Q: The target is the penicillinase repressor from Floricoccus, possibly just one domain of it: MQKINPKELEILDILWNKAVPMTSKDILEADSNLVMSTIQSTLKKLLKKELVVVDGITYSGTVLTRTYVPTLSQEEFVLNQYKGLDAKNLVSLLIANTDESNRKATISEIDKIVKEAKKSL

The starting binder is a nanobody, numbered sequentially along its chain: QVQLQESGGGLVQAGDSLRLSCAASGRTLSINFMGWFRQAPGKEREFVAGIFRVVGTTHYADFVKGRFTISRDNVKNTVYLQMNSLKPEDTAVYYCAAIRRGPYSEYEEDYDYWGQGTQVTVSS

A: All the structures and binding effects described here come from computed models, not from measurements.

Q: Is H59K, in the binder's CDR2, likely to make it stickier toward the target?

A: No, likely less sticky. H59 only grazes the target's D55. A lysine could in principle pair with that aspartate, but the variant has no reliable modelled placement on the target, so contacts cannot explain the loss. The starting design remains the parent.

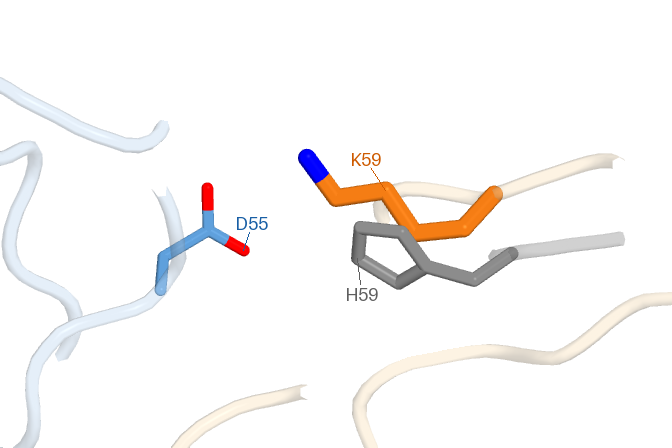
H59K beside the target's D55, with the old side chain gray, the new one orange and target residues blue. Throughout, dashed lines are the polar contacts of just the one model drawn; a bond that most other predictions lack is treated as absent in the text.

Q: Would R53Y, also in CDR2, help or hurt the interaction?

A: Hurt, by prediction. The binder's R53 hydrogen-bonds to the backbone of the target's T71 and forms a salt bridge with E76 on a target helix. With tyrosine, the model cannot settle on a binding arrangement. Tyrosine has no positive charge to offer E76, which plausibly accounts for the decline.

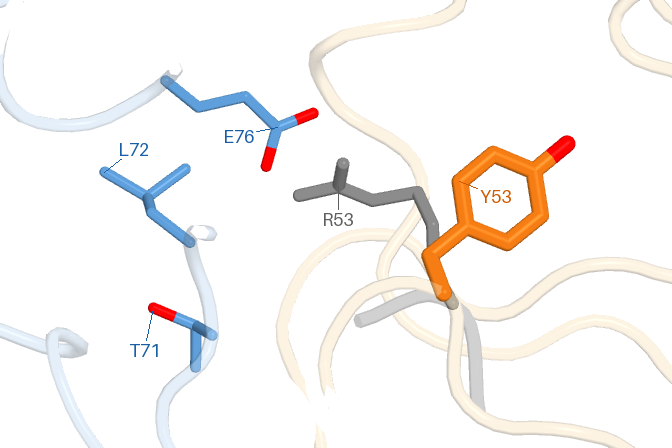
R53Y with the target's T71, L72 and E76.

Q: Is the variant combining R53Y with G102D, in CDR3, a weaker or stronger partner?

A: Weaker, it appears from the model, and its placement is again uncertain. It gives up the same arginine and adds a charged side chain where the binder's G102 lightly brushes the target's V53. Since R53Y is unfavorable alone, the aspartate's own effect is unclear, but it brings no rescue.

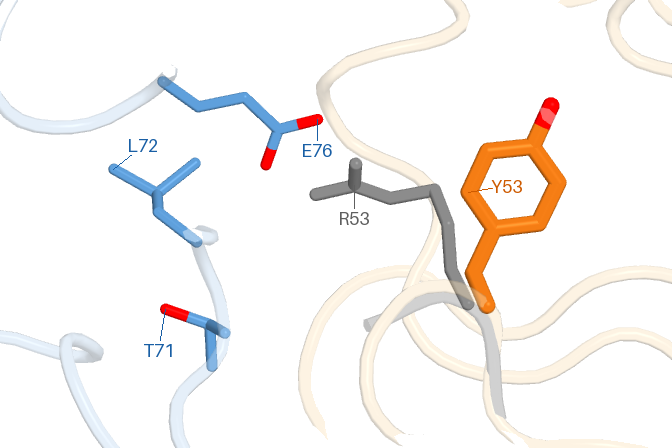
R53Y near the target's T71, L72 and E76, with the variant laid onto the earlier design's pose.

Q: Statement: G56E, in the binder's CDR2, would impair recognition of the target. True?

A: Not true; predicted recognition stays about steady. Neither glycine nor glutamate makes lasting contact with the target, so the added charge seems to have little to attract or repel. The parent keeps its glycine.

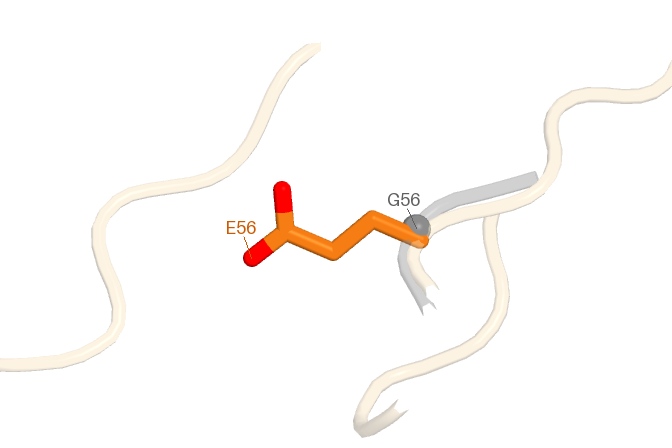
G56E, with no target residue close enough to be drawn.

Q: Are the CDR2 replacements F52G and T57I together likely to make the binder stickier?

A: No, likely less sticky. In the parent, F52 rests against the target's D55 and V69, and T57 against its P21. The variant finds no dependable position. Removing the phenyl ring could leave a gap, and isoleucine might suit P21 less well than threonine, but the effects cannot be separated.

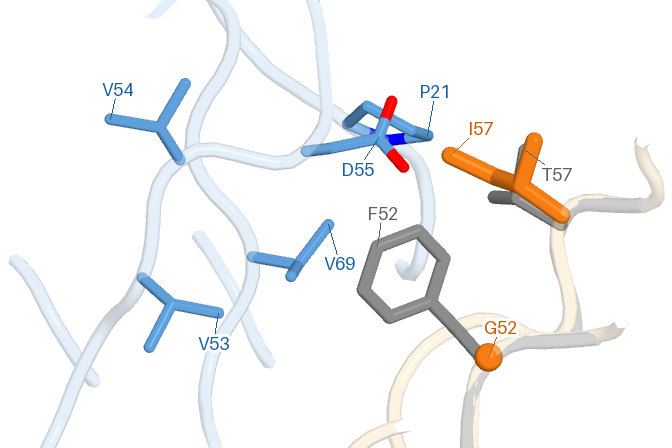
T57I and F52G near the target's P21, V53, V54, D55 and V69, with the variant laid onto the earlier design's pose.

Q: Would N32I, in CDR1, help or hurt?

A: Neither, really, in the prediction. The binder's N32 just skims the target's V53 and T71, while isoleucine sits snugly against both. Nonpolar contact seems a reasonable match for those side chains, yet it yields no clear gain, and the contacts do not show why. The replacement is not kept.

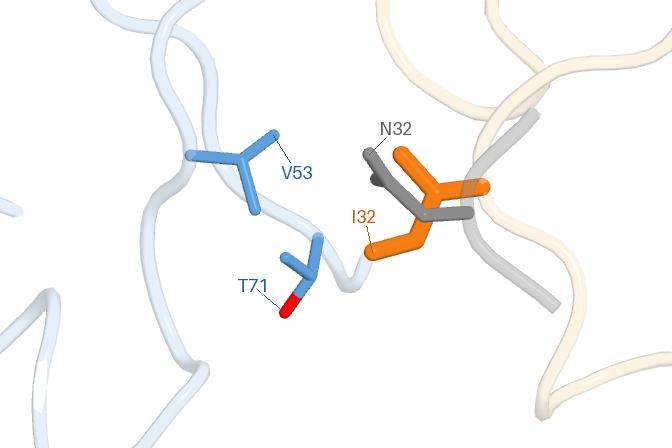
N32I with the target's V53 and T71.

Q: Is the R101Y variant, changed in CDR3, a weaker or stronger partner?

A: Stronger, it appears from the model. The binder's R101 lies against the target's E50. Tyrosine retains that contact, extends the packing to the target's V53 and T71, and hydrogen-bonds to the backbone of L47 and V52. The site seems to suit a ring tipped with a hydroxyl: the ring covers surface while the tip reaches main-chain polar groups. This variant becomes the parent.

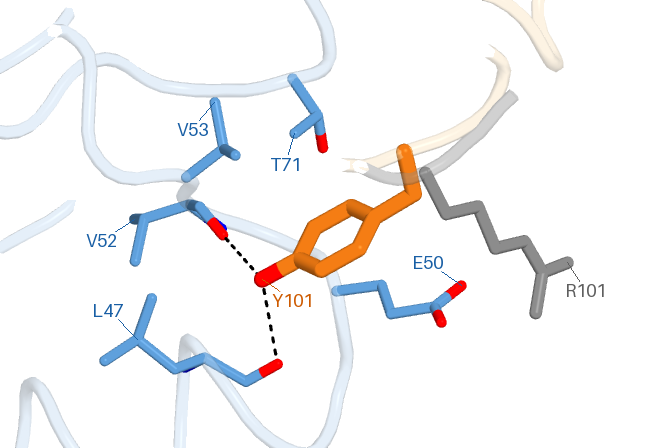
R101Y among the target's L47, E50, V52, V53 and T71.

Q: Statement: Y104R, in CDR3 of this new parent, would impair recognition. True?

A: True, recognition is predicted to suffer. The binder's Y104 has only glancing contact with the target's V54 and D55. Arginine gains a salt bridge with D55 and a hydrogen bond to its backbone. Elsewhere, however, the binder's R100 loses its salt bridge with the target's E50, and P103 comes away from the target's V54. The local gain may cost the rest of the loop its fit, and the parent stays as it is.

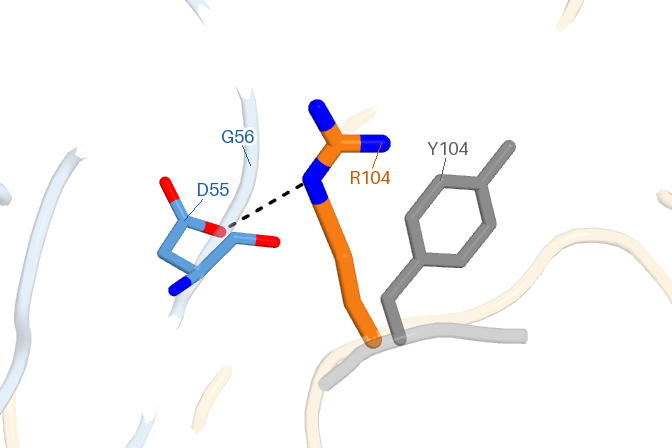
Y104R with the target's D55 and G56.

Q: Is F52R, in CDR2, likely to make the binder stickier?

A: Yes, likely much stickier. Like phenylalanine, arginine lies against D55 and V69 on the target's strands, and it adds a salt bridge with D55. Its long stem presumably does the ring's packing job while its charged end complements the aspartate. The binder's N32 also settles against the target's T71, and its V55 against A19. The parent now carries R101Y and F52R.

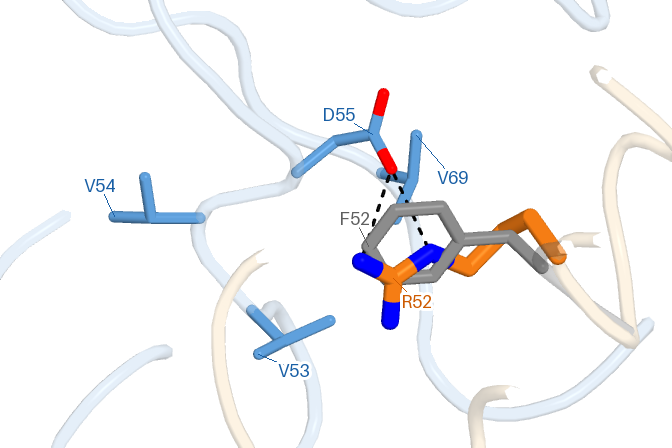
F52R with the target's V53, V54, D55 and V69.

Q: Would R53Y together with H59L, both in CDR2, help or hurt?

A: Hurt, and badly, according to the prediction. The replacements remove the arginine that holds the target's T71 backbone and E76, along with the histidine at the fringe of D55. No trustworthy binding arrangement emerges. Every variant with R53Y so far loses ground, making it a likely contributor, though the leucine's share is unknown.

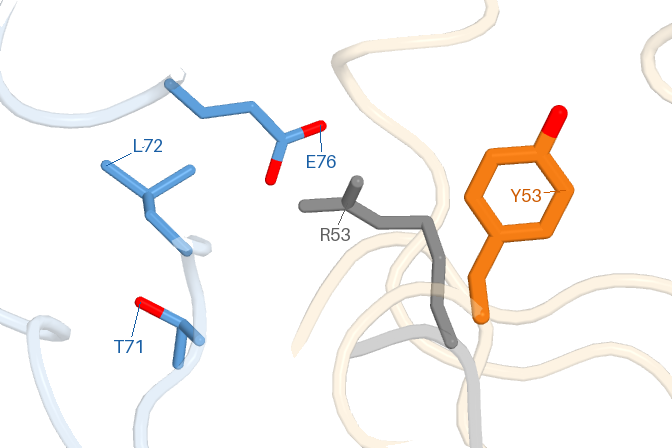
R53Y beside the target's T71, L72 and E76.

Q: Is the P103A variant, changed in CDR3, a weaker or stronger partner?

A: Much weaker, it appears from the model. Alanine still touches the target's V54, as proline does, and the binder's own V54 even gains contact with the target's P70. But the binder's R100 loses its salt bridge with E50, and Y101 its hydrogen bonds to the L47 and V52 backbone. Proline restricts backbone motion, so it probably holds the loop in a shape that lets its neighbors reach the target. It stays in the parent.

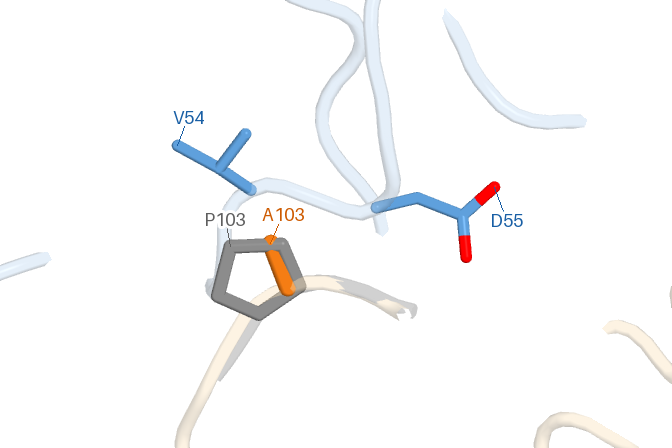
P103A with the target's V54 and D55.

Q: Statement: Y101F, in the binder's CDR3, would impair recognition. True?

A: True, predicted recognition is impaired. Phenylalanine still lies against the target's E50, V53 and T71, but the hydrogen bonds to the backbone of L47 and V52 disappear, as does the packing against V52. These side chains differ only by the hydroxyl, which suggests that this group matters beyond what the ring provides. Tyrosine stays.

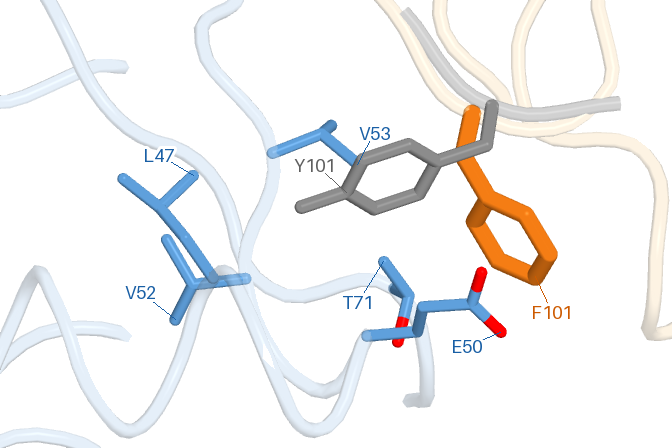
Y101F among the target's L47, E50, V52, V53 and T71.

Q: Is G102N, in the same loop, likely to make the binder stickier?

A: No, likely far less sticky. The binder's G102 makes only faint contact with the target's V53 and V54, and the asparagine variant cannot be placed with any certainty. There may be no room for a side chain, or the loop may need a bend that glycine makes easily. Either would fit the earlier G102D variant, but neither is established.

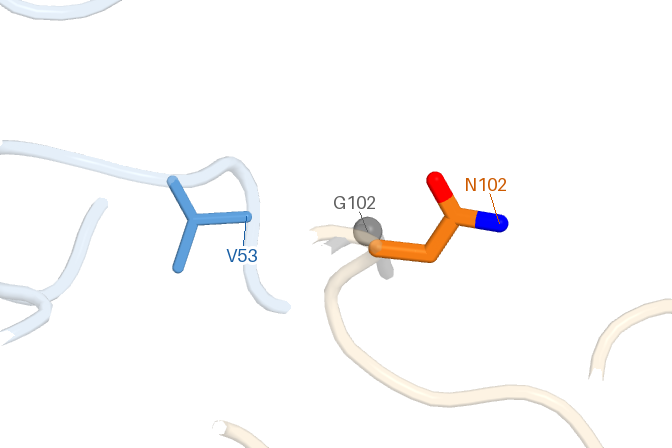
G102N near the target's V53, with the variant laid onto the earlier design's pose.

Q: Would L29R in CDR1, together with Y104R in CDR3, help or hurt?

A: Help, by prediction. The binder's L29 leans on the target's E76, and arginine keeps that contact while adding a salt bridge. At position 104, the parent already has a backbone-to-backbone hydrogen bond with the target's D55; arginine preserves it and adds packing and a salt bridge there.

Both replacements bring positive charge to acidic residues, but neither can take the credit separately. Y104R alone is unfavorable in the earlier parent lacking F52R, where other CDR3 contacts are lost. No such losses appear here, so its effect may depend on its surroundings. Both replacements pass into the new parent.

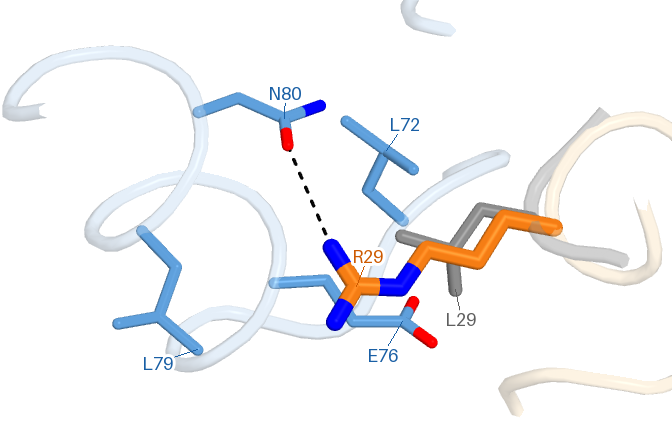
L29R with the target's L72, E76, L79 and N80.

Q: Is the variant with Y101R and R104Y, restoring the starting CDR3, a weaker or stronger partner?

A: Much weaker, it appears from the model. R101 forms a salt bridge with the target's E50 and still touches V53, but forfeits the hydrogen bonds to L47 and V52 and the contact with T71. Y104 retains only the backbone bond with the target's D55. A new contact between the binder's V54 and the target's P70 does not compensate. The result agrees with the earlier preference for tyrosine at 101, although the loss cannot be divided between the replacements.

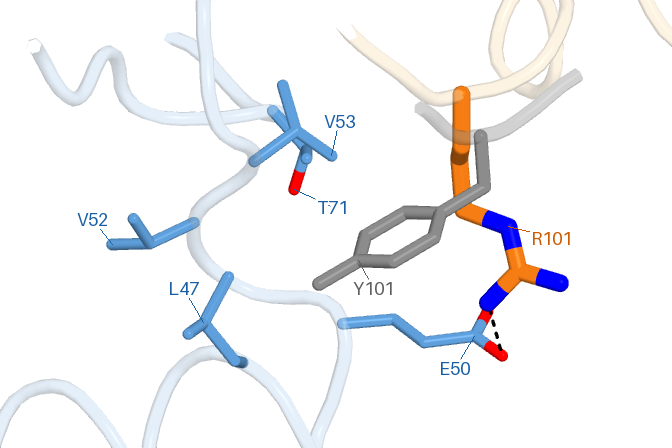
Y101R among the target's L47, E50, V52, V53 and T71.

Q: Which design comes out best overall?

A: The one carrying L29R, F52R, R101Y and Y104R, which has a confidently modelled interface and is predicted to bind far better than the start: QVQLQESGGGLVQAGDSLRLSCAASGRTRSINFMGWFRQAPGKEREFVAGIRRVVGTTHYADFVKGRFTISRDNVKNTVYLQMNSLKPEDTAVYYCAAIRYGPRSEYEEDYDYWGQGTQVTVSS

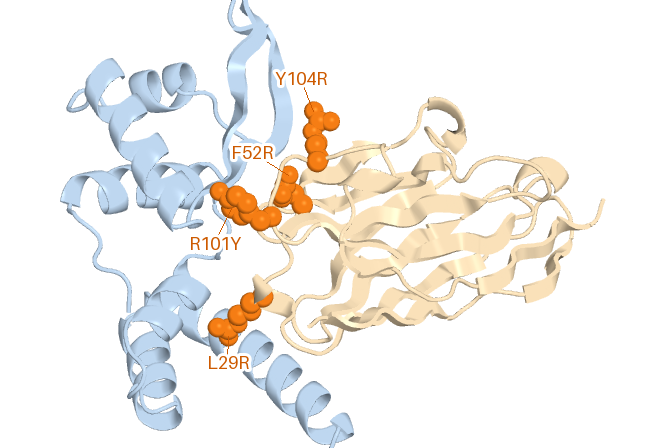
The whole final complex, with the target pale blue, the binder pale orange and side chains that differ from the start as orange spheres.

Q: What does this target want from a binder?

A: The predictions favor arginines facing its acidic residues: the binder's R52 and R104 at D55, R29 and R53 at E76, and R100 at E50. The evidence is clearest for R52 and R53, while R29 and R104 are supported as a pair. The framework's K76 also pairs with the target's E116, though no variant probes this.

At binder position 101 they favor tyrosine, with its ring against the target's E50, V53 and T71 and its hydroxyl available to the L47 and V52 backbone. G102 and P103 appear to support that fit. The binder's V54, V55 and T57 supply compact packing around the target's V69 to S73, A19 and P21.

They argue against tyrosine at binder position 53, lysine at 59, phenylalanine or arginine at 101, asparagine at 102 and alanine at 103, and show no gain from isoleucine at 32 or glutamate at 56. A new salt bridge looks worthwhile when the surrounding contacts survive it.